The target is a peptidoglycan-binding domain-containing protein from Cyanobacteriota, and the sequence used here may be just one domain of it.

Target sequence: MSSNSSINHRSLSAYSQQHRDLIQTYCQLSVQPTLNESDTEQLDAILAIAEADPLISFLIDEADHMLAHFHGLIDENYIVEQQQKIQTCLNEAWLDEAFQDLAHRLQTSQRKNLQQYLKEEGFYSGAIDGVMGQSTKAAIQQCCVQQGQLPQPSPIHTPDTASQ

The site is mostly helical, mixing nonpolar target residues such as I86, W94, L102 and L114 with polar ones such as E92, R105 and Q110. The design facing it is an 84-residue minibinder with four helices.

Starting design: MTEEEREELAKKGAELAEKARERLKEDSSPEAKEEVQAEFQEFLFEVIEKTDDPKGRIKIILLLIFRRAGIPRFLARYFFRRFR

Every structure and every effect on binding described here comes from computation, with no experiment behind it.

## Trial 1: I65P

Q: Binder I65, in helix 3, rests against target C89, L90, W94, L95 and C144. How does I65P rate for binding?

A: Harmful, the prediction says, and the variant has no reliable pose. Proline lacks a backbone amide hydrogen, so it probably disturbs the helix while giving up nonpolar packing.

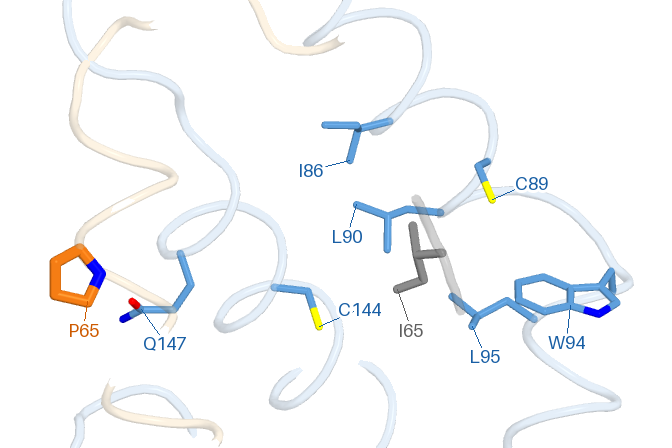
I65P overlaid on the earlier pose near target C89, L90, W94 and C144, with the old side chain gray, the new one orange and target residues blue. Here and below, any dashes link polar atoms that lie close in one sampled model; the text counts only contacts that most of the models share.

## Trial 2: F45L

Q: Binder F45, in helix 2, lies against target A98, L102 and R105. If we make F45L, do we lose affinity?

A: Yes, predicted affinity falls. The model cannot place this variant with confidence, but leucine may be too small to replace a flat ring beside leucine and arginine side chains.

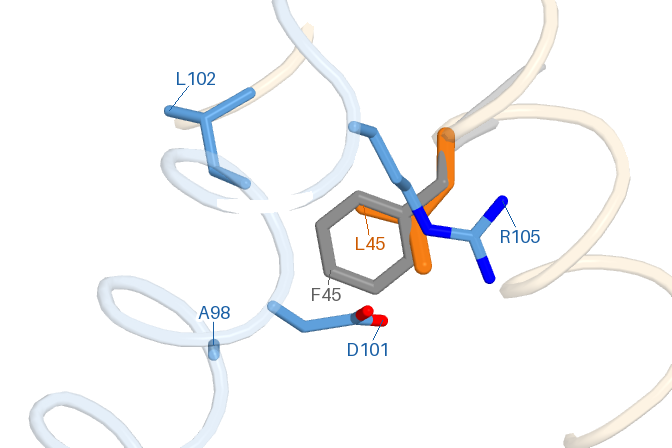
F45L overlaid on the earlier pose near target A98, L102 and R105.

## Trial 3: R21F

Q: Binder R21, in helix 1, only grazes target S38. Keep or toss R21F?

A: Toss; modelled binding worsens. No dependable pose emerges, and so faint an original contact does not explain the loss.

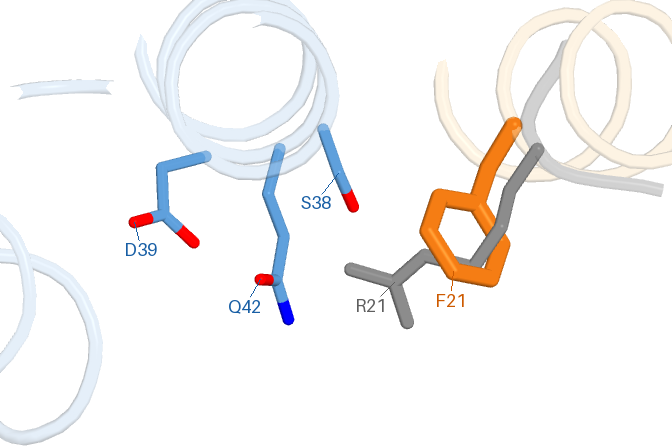
R21F near target S38, D39 and Q42.

## Trial 4: E49D, I58W, R82N

Q: Binder E49 forms a salt bridge with target R105 and a backbone hydrogen bond to Q110. Binder I58 meets target L114, Y117 and I140, while binder R82 touches P151 and hydrogen-bonds to Q149's backbone. Do E49D, I58W and R82N leave binding unchanged?

A: No, computed binding goes down, and the pose is uncertain. Shorter polar side chains or a crowding tryptophan could be responsible; this trial cannot separate them.

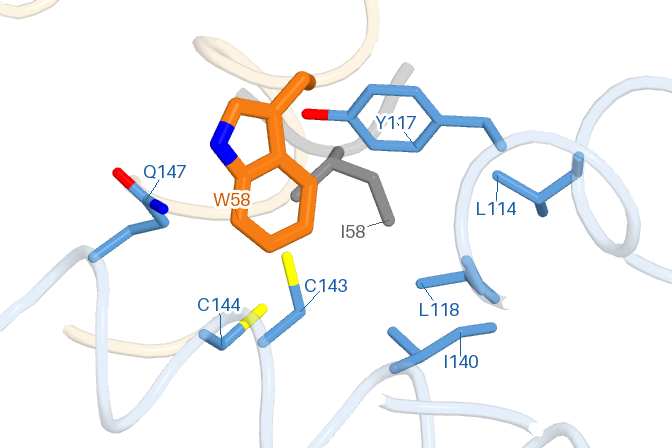
I58W overlaid on the earlier pose near target L114, Y117 and I140.

## Trial 5: L24M

Q: Binder L24, in helix 1, contacts target E37 and S38. Which way, if any, does L24M move binding?

A: Predicted binding stays about level. M24 has no lasting target contact, and binder L75 loses target Y78. The original contacts seem dispensable, and the running best keeps leucine.

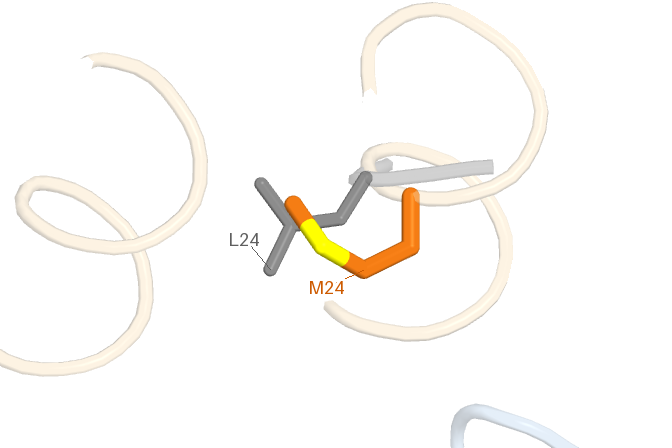
L24M with the old binder overlaid on the new pose, and no target residue close enough to draw.

## Trial 6: R6V, K59H, I65Y

Q: Binder R6 touches target D53, binder K59 touches E51, and binder I65 occupies the patch around W94. How do R6V, K59H and I65Y rate together?

A: Harmful to predicted binding, with no trustworthy pose. Weakening positive charge near acidic residues might hurt, as might a bulky tyrosine in a nonpolar patch.

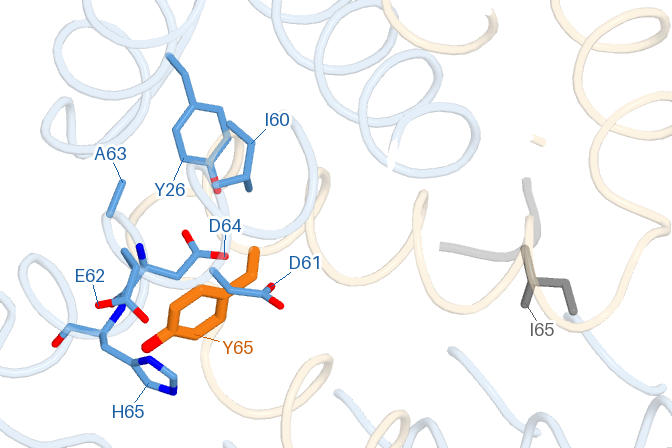
I65Y overlaid on the earlier pose, with target Y26 and I60 through H65 drawn.

## Trial 7: I65F, F66H, I71N

Q: Beside binder I65 and its W94 patch, binder F66 contacts target I86, and the binder's loop residue I71 contacts Q82, K85 and I86. Do I65F, F66H and I71N cost affinity?

A: Yes, modelled affinity drops, and the placement is unreliable. Histidine and asparagine bring polarity to I86's neighbors, a plausible cost, though the larger residue at 65 could contribute too.

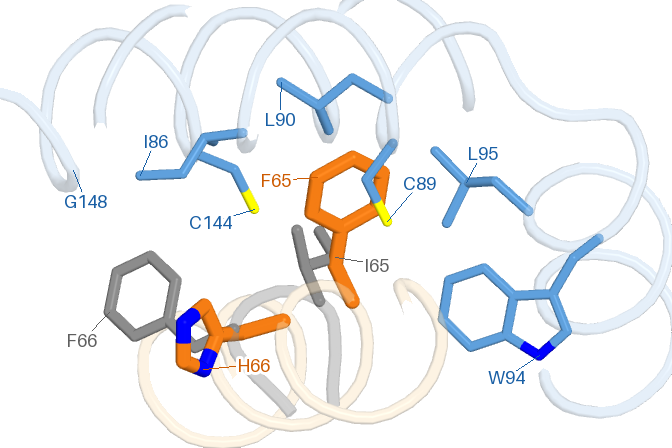
I65F and F66H overlaid on the earlier pose near target I86, L90, W94 and C144.

## Trial 8: L9I

Q: Binder L9, in helix 1, just brushes target I49. Keep or toss L9I?

A: Either, since predicted binding is about the same, though the pose is doubtful. A similar side chain at a marginal contact plausibly changes little. The running best retains L9.

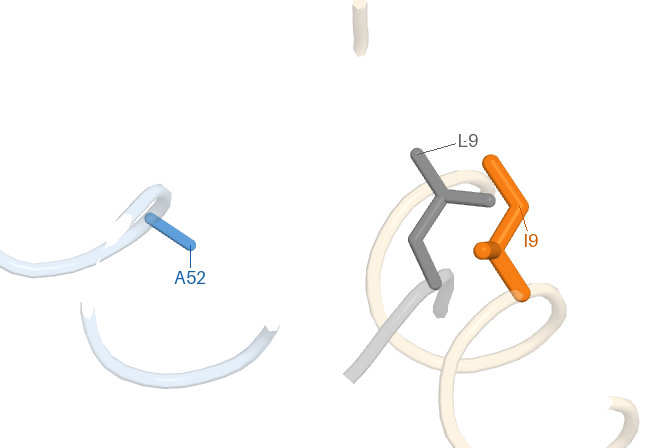
L9I near target A52.

## Trial 9: E49D

Q: Binder E49, in helix 2, lies along target R105, pairs with its charge and makes a backbone hydrogen bond to Q110. Does E49D alone leave binding unchanged?

A: No, computed binding declines, without a convincing pose. Aspartate keeps the charge but is one carbon shorter, suggesting that reach matters. This replacement could also account for trial 4's loss.

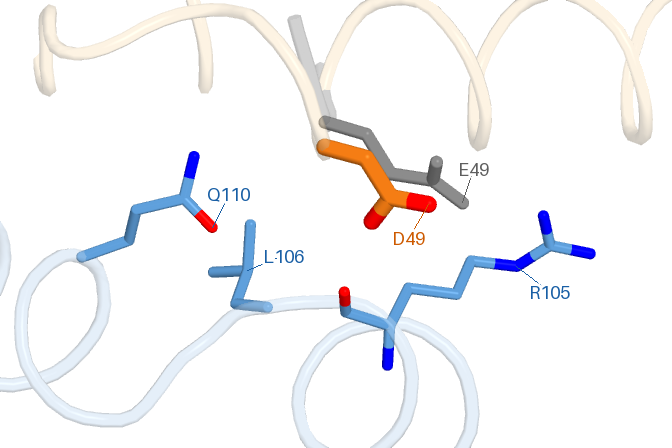
E49D overlaid on the earlier pose near target R105, L106 and Q110.

## Trial 10: I65L, P72S, L75F

Q: Binder I65 sits against target L90 and W94, binder P72 skims Y78 and Q82, and binder L75 contacts Y78, I79 and Q82. Where do I65L, P72S and L75F take binding?

A: Downward in the prediction, with the pose unresolved. Altered branching at 65, a looser loop or extra bulk at 75 could each be the cause.

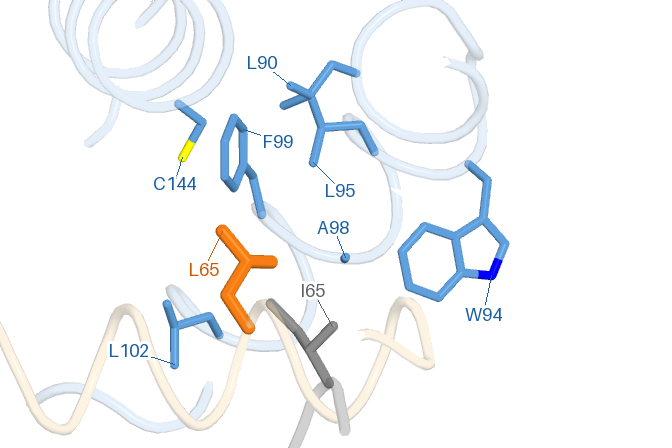
I65L near target L90, W94, L95 and C144.

## Trial 11: F45W

Q: Binder F45 covers target A98, L102 and R105. How does F45W rate?

A: Roughly neutral for predicted binding. W45 keeps those partners and adds D101, but the pose shifts: binder I48 loses target L102, and binder I65 loses C89 and L95. Gains and losses may cancel. Set against F45L, this suggests a preference for a ring. The running best is still the starting design.

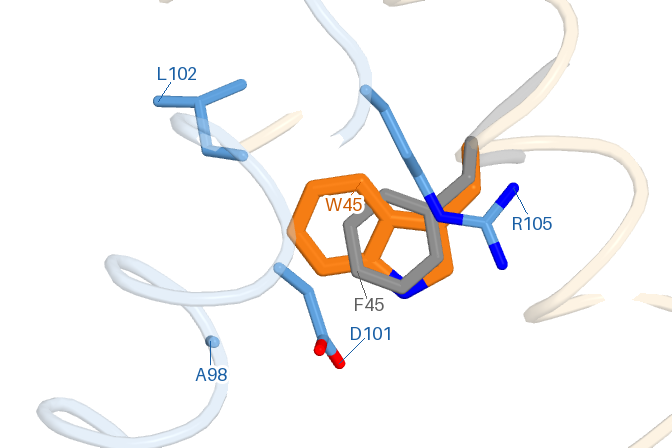
F45W near target A98, D101, L102 and R105.

## Trial 12: I58M

Q: Binder I58, in helix 3, nestles against target L114, Y117 and I140. If we make I58M, do we lose affinity?

A: No, we gain a great deal of predicted affinity, and this becomes the running best. M58 keeps those partners and also reaches C143. The pose shifts, bringing binder F66 to target C144 while binder P54 loses L114 and binder I65 loses C89. Methionine's longer, flexible, unbranched chain probably fits this nonpolar pocket better.

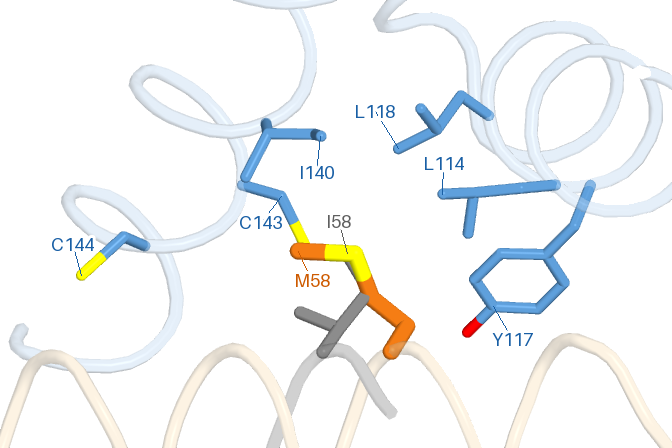
I58M near target L114, Y117, I140 and C143.

## Trial 13: F45Y, R57M, R67N

Q: In the running best, binder F45 touches target A98, D101, L102 and R105, binder R57 touches L106 and Q110, and binder R67 has no stable partner. Keep or toss F45Y, R57M and R67N?

A: Keep; modelled binding improves, and all three join the running best. Y45 holds D101, L102 and R105, M57 meets Q110 and L114, and N67 stays unengaged. As the pose shifts, binder I48 gains target L106, and binder I48 and T51 form backbone hydrogen bonds to Q110. Binder L62, L64 and I65 lose target Q147, W94 and L95, respectively.

Tyrosine preserves the ring, and methionine plausibly suits L114 better than a charged arginine does, but no single replacement can take the credit.

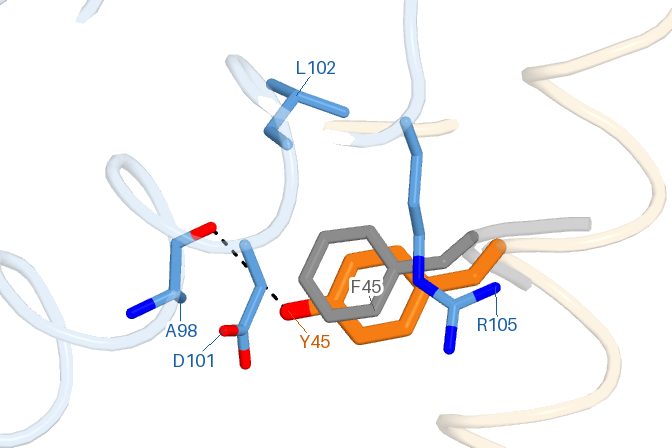
F45Y near target A98, D101, L102 and R105.

## Trial 14: T51S, G56E, L62Y

Q: Binder T51 makes a backbone hydrogen bond to target Q110, binder G56 has no regular contact, and binder L62 touches C144. Do T51S, G56E and L62Y leave binding unchanged?

A: Yes, nearly so in the prediction, and none is adopted. S51 preserves the hydrogen bond, and E56 finds no partner. Y62 keeps C144, adds Q147 and hydrogen-bonds to G148's backbone, with no clear benefit to the set.

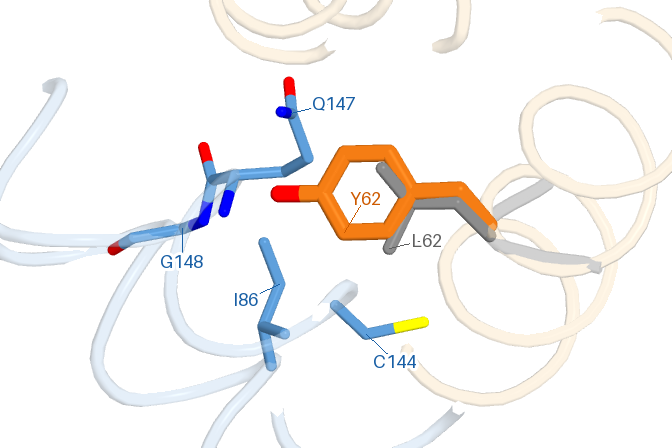
L62Y near target I86, C144, Q147 and G148, with the old binder overlaid on the new pose.

## Trial 15: E7A

Q: Binder E7, in helix 1, has no persistent target contact. Which way does E7A move binding?

A: Computed binding stays about where it is, so E7 remains. A7 only grazes target Q18, consistent with a peripheral position. Elsewhere, binder F79 gains target Q149 and binder R82 hydrogen-bonds to Q146's backbone.

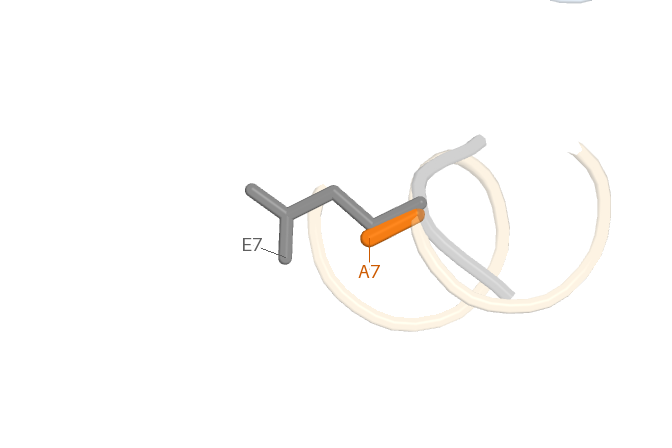
E7A with the old binder overlaid on the new pose, and no target residue within drawing range.

## Trial 16: L62Y

Q: Binder L62, in helix 3, rests on target C144. How does L62Y rate alone?

A: About neutral for predicted binding, so leucine stays. Y62 contacts I86, C144 and Q147 and hydrogen-bonds to the backbones of Q147 and G148. Binder R82 also gains a backbone hydrogen bond to Q147. These bonds may merely replace bonds to water, leaving little net gain.

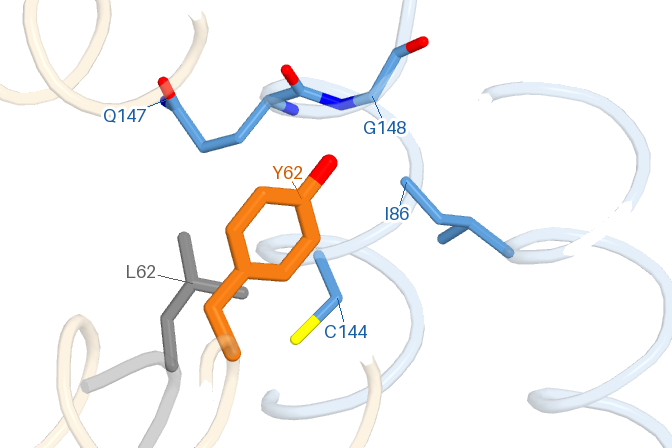
L62Y near target I86, C144, Q147 and G148.

## What this target wants

The overall best is the trial 13 design, carrying F45Y, R57M, I58M and R67N. Its predicted binding is far better than the starting design's, and its modelled interface is confident.

Final design: MTEEEREELAKKGAELAEKARERLKEDSSPEAKEEVQAEFQEFLYEVIEKTDDPKGMMKIILLLIFNRAGIPRFLARYFFRRFR

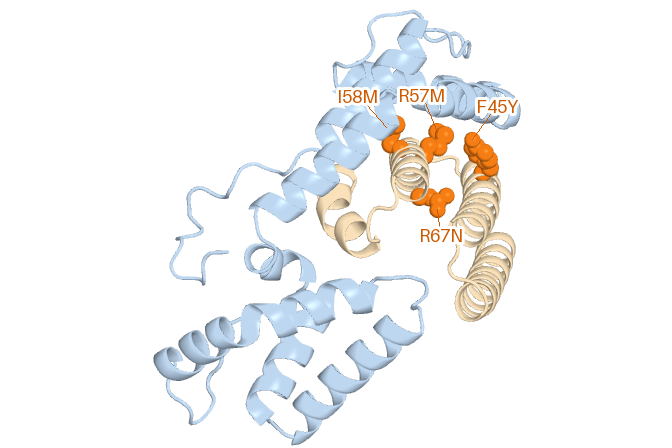
The final complex, with the target pale blue, the binder pale orange and side chains that differ from the start as orange spheres.

The predictions favor a nonpolar face on binder helix 3. The clearest preference is methionine at 58, against target L114, Y117, I140 and C143. Nearby, binder M57 meets L114, I61 meets L102 and I140, and I65 meets C89, L90, W94 and C144. Binder F66 and I71 extend that face to target I86.

On helix 2, they favor an aromatic ring at 45 beside target L102 and R105, and glutamate at 49 to reach R105. Backbone hydrogen bonds to target Q110 support this edge. Helix 1 makes no steady contact in the final model, and tyrosine at 62 adds contacts without a clear predicted gain.

They argue against leucine at 45, aspartate at 49, proline at 65 and, for unclear reasons, phenylalanine at 21. Other replacements at 65, and polar residues at 66 and 71, fare poorly only in combinations, so the cautious choice is to keep I65, F66 and I71.